# Nanobody mutants against Theileria peptidyl-tRNA hydrolase

The target is peptidyl-tRNA hydrolase from Theileria: MESEFVDLTQYVILREDLQTDGKPWPRGALIAQACHACISVNSLYNSDEGVIKYTSFENLPNLRTVVLSVENESSLLDYHKVLTNNLIKSHLFTEKPENIVTCLATVPIDKRKVGSLLKKLKTFK

The starting nanobody is: EVQLVESGGGVVQPGGSLRLSCVASRIEFSLSEWAWYRQTPGNQRDWLATITNDGLEVYADSVKGRFTVSRDNAKNTVYLQMNSLRPEDTALYYCRDIVRDYWGQGTLVTVSS

All structures and outcomes here are computed predictions, not laboratory measurements.

## 1. What does T50I+D101S do?

Thr50 in CDR2 packs against and hydrogen-bonds to target His80, while Asp101 in CDR3 forms a salt bridge with target Lys89. Predicted affinity falls sharply, so the parent sequence stays. No reliable pose emerges, perhaps because isoleucine lacks the hydroxyl and serine the charge.

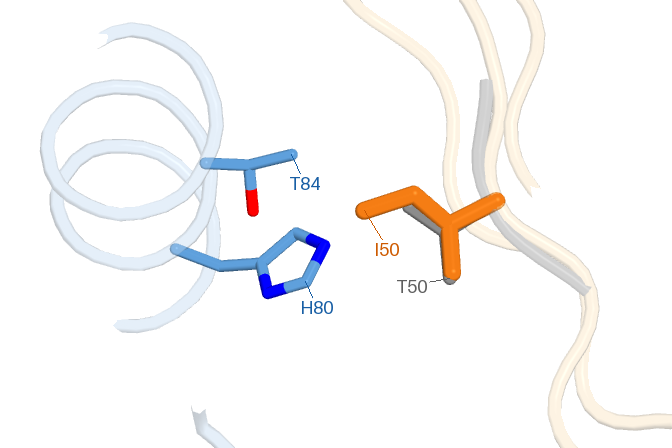
T50I overlaid on the parent pose near target His80 and Thr84, with the old side chain gray, the new one orange and target residues blue. These views use one predicted model apiece and draw its polar contacts as dashes; a bond that most other predictions lack is treated as absent in the text.

## 2. How does D54N+V99A fare?

Asp54 in CDR2 grazes target Thr94 and Lys96, and Val99 in CDR3 rests on target Tyr45. The calculation strongly disfavors this mutant. Its placement is uncertain, but alanine may be too small to cover the tyrosine ring.

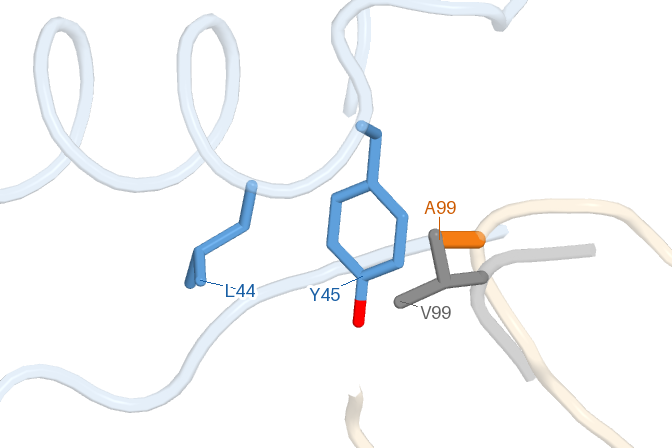
V99A beside target Leu44 and Tyr45.

## 3. What if D54E+D101E lengthens two acids?

Binder Asp54 lies near target Lys96, and binder Asp101 pairs with target Lys89. The replacements are predicted to impair binding greatly. No dependable complex forms in the model; with both charges preserved, side-chain length may matter.

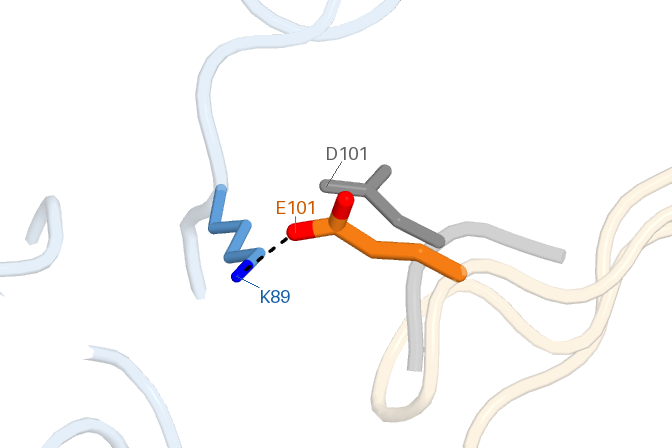
D101E beside target Lys89.

## 4. What comes of E33K+D54E+R100V?

Glu33 in CDR1 hydrogen-bonds to target Tyr45 and His91. Binder Asp54 is peripheral, and Arg100 in CDR3 has no lasting contact. This combination is expected to hurt badly. The pose is unresolved, though lysine could not accept hydrogen bonds as glutamate does.

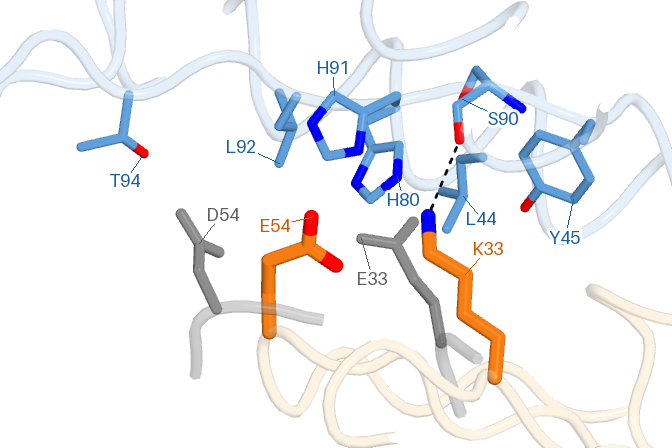
E33K and D54E with target Tyr45, His91 and Thr94.

## 5. Does the conservative pair L31I+E33D matter?

In CDR1, Leu31 brushes target Leu44, and Glu33 bonds to target Tyr45 and His91. Predicted affinity falls steeply. The model finds no convincing pose, possibly because aspartate is too short to reach those partners.

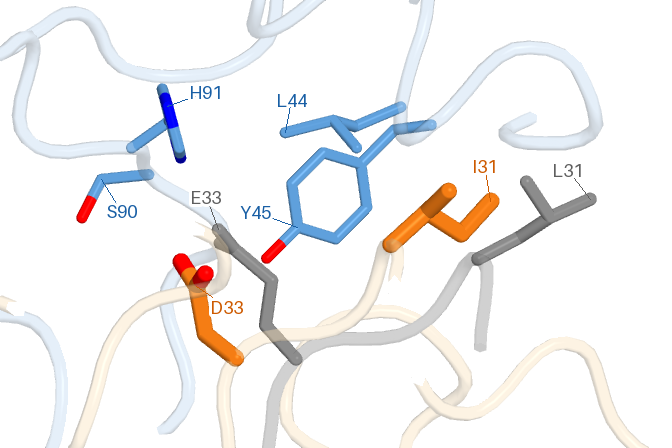
E33D and L31I near target Leu44, Tyr45 and His91.

## 6. What happens with E33D+D54N+L56V?

Besides binder Glu33 and Asp54, this mutant alters Leu56 in CDR2, which lies against target Leu92 and Val101. It is computed to be highly unfavorable. Shortening two contacting side chains may be responsible, but there is no trustworthy structure to check.

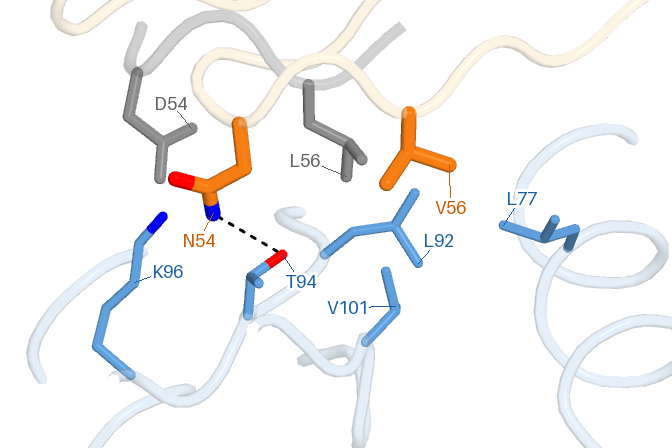
L56V and D54N near target Leu92, Thr94, Lys96 and Val101.

## 7. What is the effect of L31R+N53Y?

Binder Leu31 skims target Leu44, and Asn53 in CDR2 packs against that same residue. The pair is predicted to improve binding and enters the parent sequence.

Tyr53 now covers target Leu44 and His91, while Arg31 remains marginal. Target Tyr45 loses its hydrogen bond from binder Glu33 and its packing with binder Ile98. The broad aromatic ring plausibly outweighs these losses, although neither replacement is tested alone.

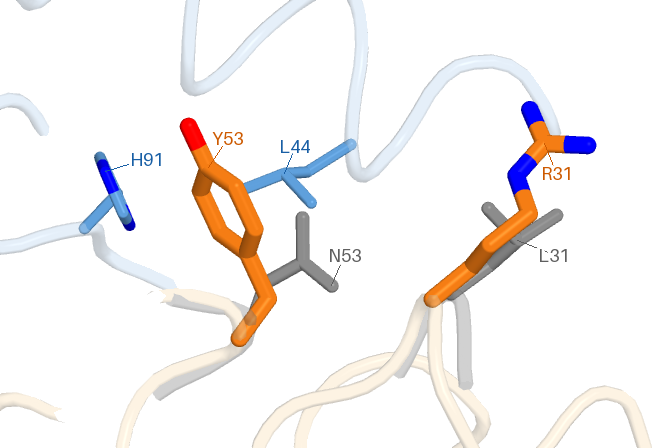
N53Y and L31R beside target Leu44 and His91.

## 8. Where does Y53L+V99Y lead?

Binder Tyr53 spans target Leu44 and His91, and binder Val99 meets target Tyr45. Predicted affinity drops far below the parent's.

Tyr99 packs against target Leu44 and Tyr45 and bonds to His91, but Leu53 hardly reaches the target. The binder gains contacts with target Lys81 while its Trp47 and Thr50 leave target His80, suggesting that the whole nanobody shifts.

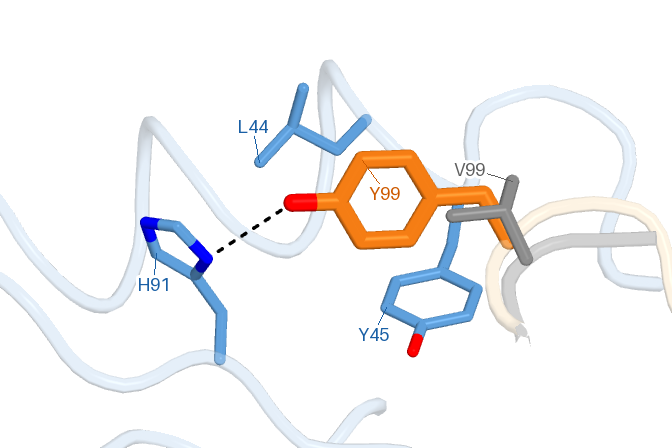
V99Y among target Leu44, Tyr45 and His91.

## 9. How does E33K+Y53G+D101N compare?

Binder Glu33 and Tyr53 both engage target His91, and binder Asp101 now only grazes target Lys89. The mutant is heavily disfavored by the calculation. It has no settled pose; reversing a charge and removing a ring probably strips that histidine of partners.

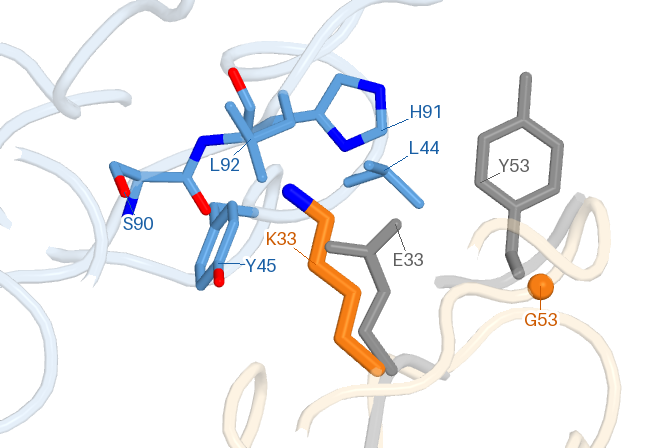
E33K and Y53G overlaid on the parent pose near target Leu44, Tyr45 and His91.

## 10. What do the rings of L56H+I98W bring?

Binder Leu56 contacts target Leu92 and Val101, while Ile98 in CDR3 lightly touches target Tyr45 and Lys89. The replacements are expected to hurt considerably.

His56 bonds to target Thr94 and still meets Val101, and Trp98 lies against target Thr84, Leu87 and Lys89. However, binder Glu33 switches from target His91 to Tyr45, and framework Tyr37 loses its bond to the target Thr84 backbone. The added bulk may displace existing contacts.

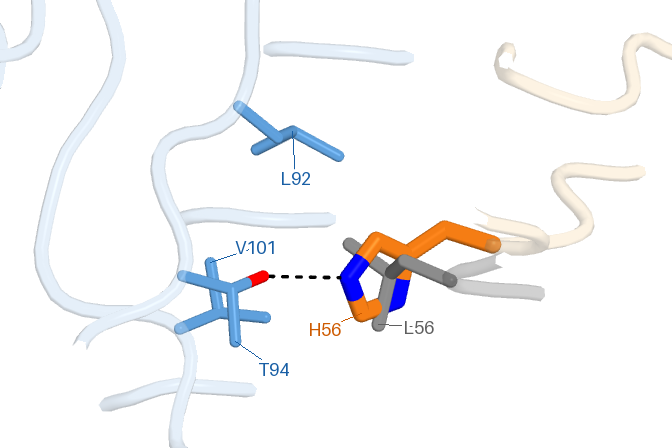
L56H near target Leu92, Thr94 and Val101.

## 11. What follows from E33L+T50N?

Binder Glu33 and Thr50 hydrogen-bond to target His91 and His80, respectively. A large fall in predicted affinity results. The nanobody cannot be placed reliably, but leucine offers no side-chain hydrogen bond, and asparagine may not match threonine's geometry.

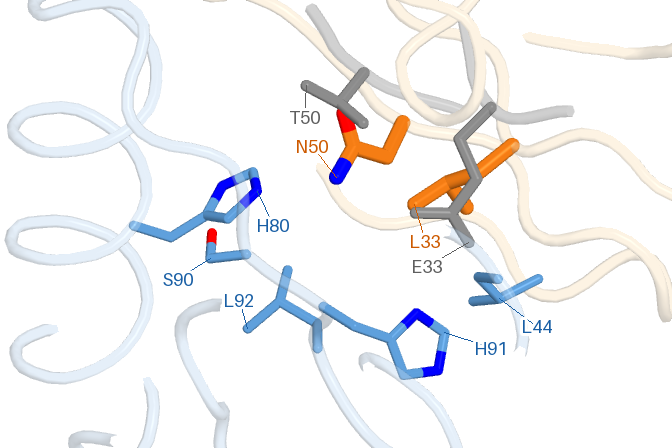
E33L and T50N near target His80 and His91.

## 12. How does T50S+V58F turn out?

In CDR2, Thr50 holds target His80, and Val58 sits against target Leu77 and His80. This pair is computed to be very unfavorable.

Phe58 adds target Leu92 to its contacts, but Ser50 merely brushes target Thr84. Binder Leu56 loses its packing, and binder Glu33 its hydrogen bond. The ring may crowd its neighbors while serine leaves a gap.

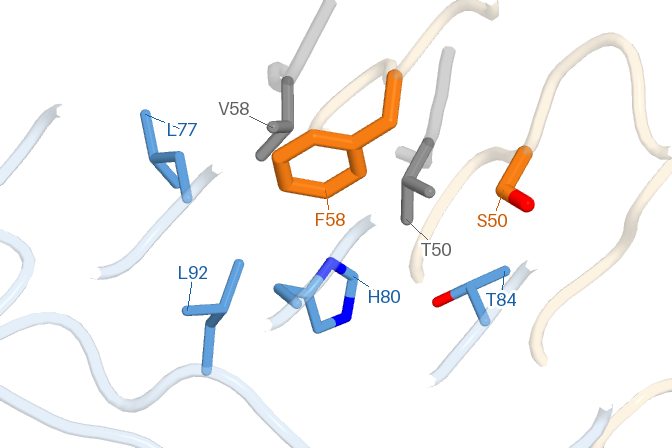
V58F and T50S with target Leu77, His80, Thr84 and Leu92.

## 13. What if L56V+I98V shortens two side chains?

Binder Leu56 covers target Leu92 and Val101, and binder Ile98 skims target Tyr45 and Lys89. The mutant is predicted to impair binding.

Val56 moves onto target Thr94, and Val98 stays peripheral. The framework gains polar contacts with target Lys81, Thr84 and Asn85, but binder Thr50 releases target His80, which may cost more.

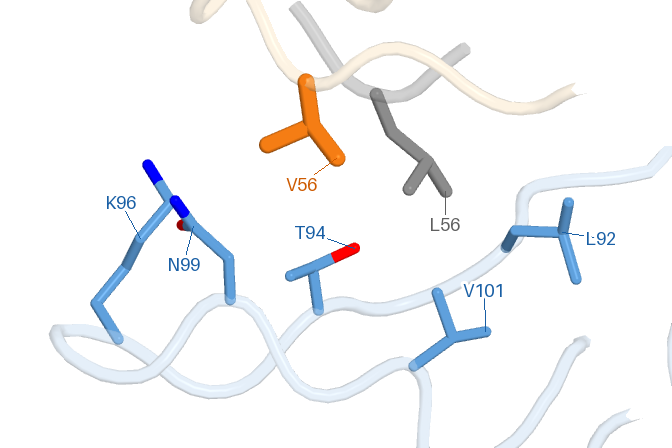
L56V near target Leu92, Thr94 and Val101.

## 14. What does R31F+Y53F+R100Q change?

Binder Arg31 grazes target Leu44, binder Tyr53 covers target Leu44 and His91, and binder Arg100 has no steady partner. Predicted affinity falls substantially.

The new residues make much the same contacts, so these do not explain the result. Elsewhere, binder Ile98 regains target Tyr45, while binder Thr50 detaches from target His80, a possible cause.

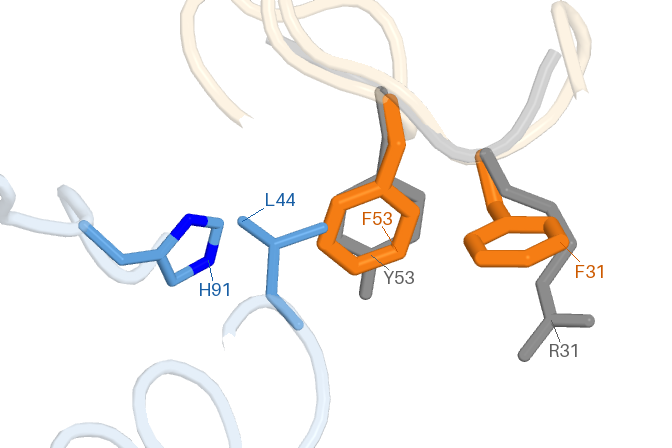
Y53F and R31F beside target Leu44 and His91.

## 15. How is T50V+D101E judged?

Binder Thr50 bonds to target His80, and binder Asp101 just reaches target Lys89. The calculation disfavors the pair.

Val50 keeps the packing without the hydrogen bond, and framework Trp47 slips off target His80. Glu101 forms a salt bridge with target Lys89 but approaches target Asp48. The missing hydroxyl and the repulsion between acids could both contribute.

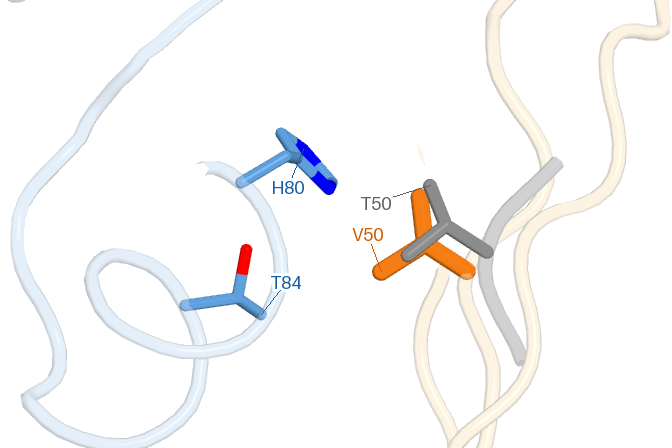
T50V beside target His80 and Thr84.

## 16. What results from V58I+R96F?

Binder Val58 rests on target Leu77 and His80, while Arg96 in CDR3 brushes target Thr84 and Leu87. These replacements are expected to hurt.

Ile58 meets target His80, Lys81 and Leu92, and Phe96 finds no stable partner. New bonds to target Ser43 and Lys81 apparently cannot offset the hydrogen bonds lost from binder Thr50 to target His80 and from binder Trp47 to target Asn85.

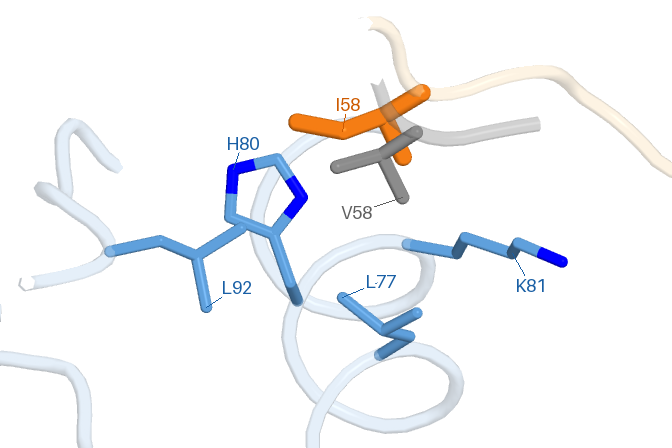
V58I among target Leu77, His80, Lys81 and Leu92.

## 17. What about R31V+L56T?

Binder Arg31 scarcely reaches target Leu44, and binder Leu56 lies against target Leu92 and Val101. Predicted affinity rises, and this mutant becomes the parent sequence.

Val31 stays marginal, while Thr56 trades the packing for a hydrogen bond to target Thr94. Framework Asp46 gains a salt bridge to target Lys81 and a bond to Asn85, and framework Tyr37 moves its bond from the backbone to the side chain of target Thr84. Mutant 13 shows similar framework gains, so the difference may lie in the new hydroxyl and the preserved hold on target His80.

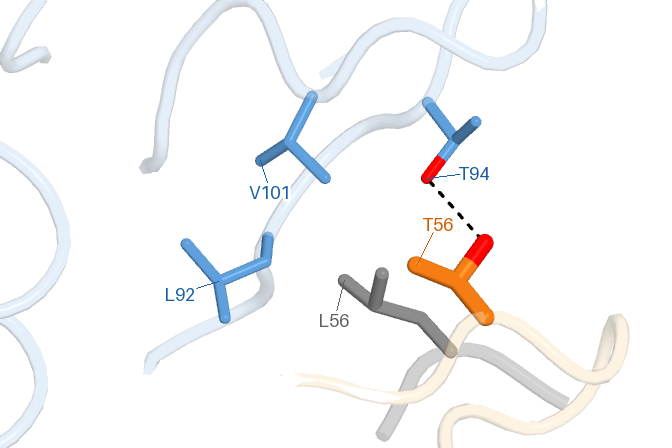
L56T near target Leu92, Thr94 and Val101.

## 18. How does T52S+Y53W+I98V perform?

In CDR2, Thr52 grazes target Leu92, and Tyr53 spans target Leu44 and His91; binder Ile98 skims target Tyr45. The combination is predicted to impair binding severely. No clear pose is found, so it is only a guess that tryptophan is too large here.

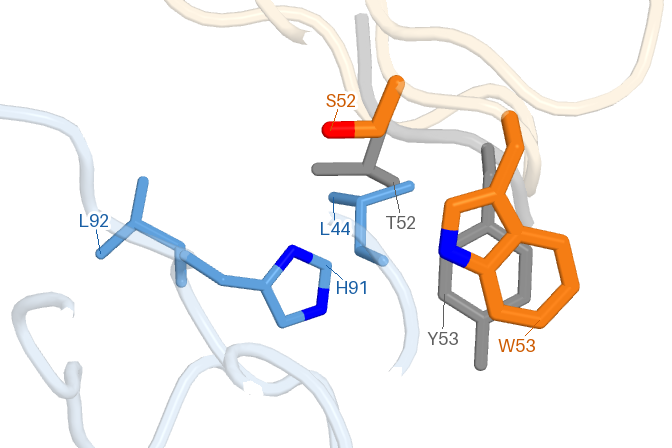
Y53W and T52S near target Leu44, His91 and Leu92.

## 19. What happens with V31P+Y53F+I98L?

Binder Val31 and Ile98 lightly touch target Leu44 and Tyr45, respectively, and binder Tyr53 covers target Leu44 and His91. The mutant is favored by the calculation and is carried forward.

Phe53 retains both contacts, Pro31 has no lasting partner, and Leu98 brushes target Tyr45 and Thr84. These contacts do not explain the gain, though proline might stiffen CDR1. Y53F also occurs in the disfavored mutant 14, so it cannot take the credit alone.

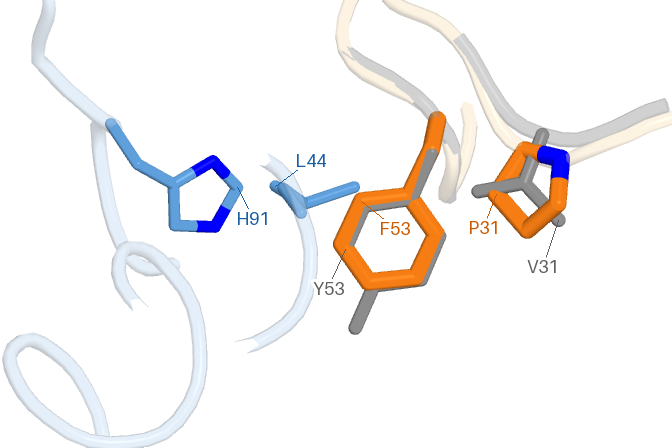
Y53F and V31P near target Leu44 and His91.

## What does this target want from a binder?

Mutant 19 is the best overall, carrying L31P+N53F+L56T+I98L relative to the start, with much higher predicted affinity: EVQLVESGGGVVQPGGSLRLSCVASRIEFSPSEWAWYRQTPGNQRDWLATITFDGTEVYADSVKGRFTVSRDNAKNTVYLQMNSLRPEDTALYYCRDLVRDYWGQGTLVTVSS

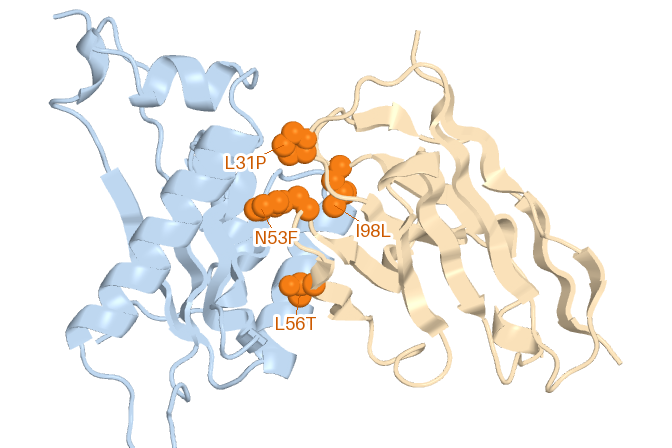
The final complex, with the target pale blue, the binder pale orange and side chains that differ from the start as orange spheres.

The predictions favor a binder that engages target His80 and His91. Threonine at binder position 50 gives the first both packing and a hydrogen bond. Glutamate at 33 bonds to the second, and phenylalanine or tyrosine at 53 covers it together with target Leu44.

They also favor compact side chains nearby: Thr56 bonding to target Thr94, Val58 against target Leu77 and Leu92, and Val99 against target Tyr45. Framework Tyr37, Asp46 and Trp47 hold the target helix bearing Lys81, Thr84 and Asn85.

Every mutant combines replacements, so rules for single positions remain inferences. Still, the calculations argue against replacing binder Glu33 or Thr50, placing large rings at 58, 98 or 99, or gaining contacts at the expense of the hydrogen bond to target His80.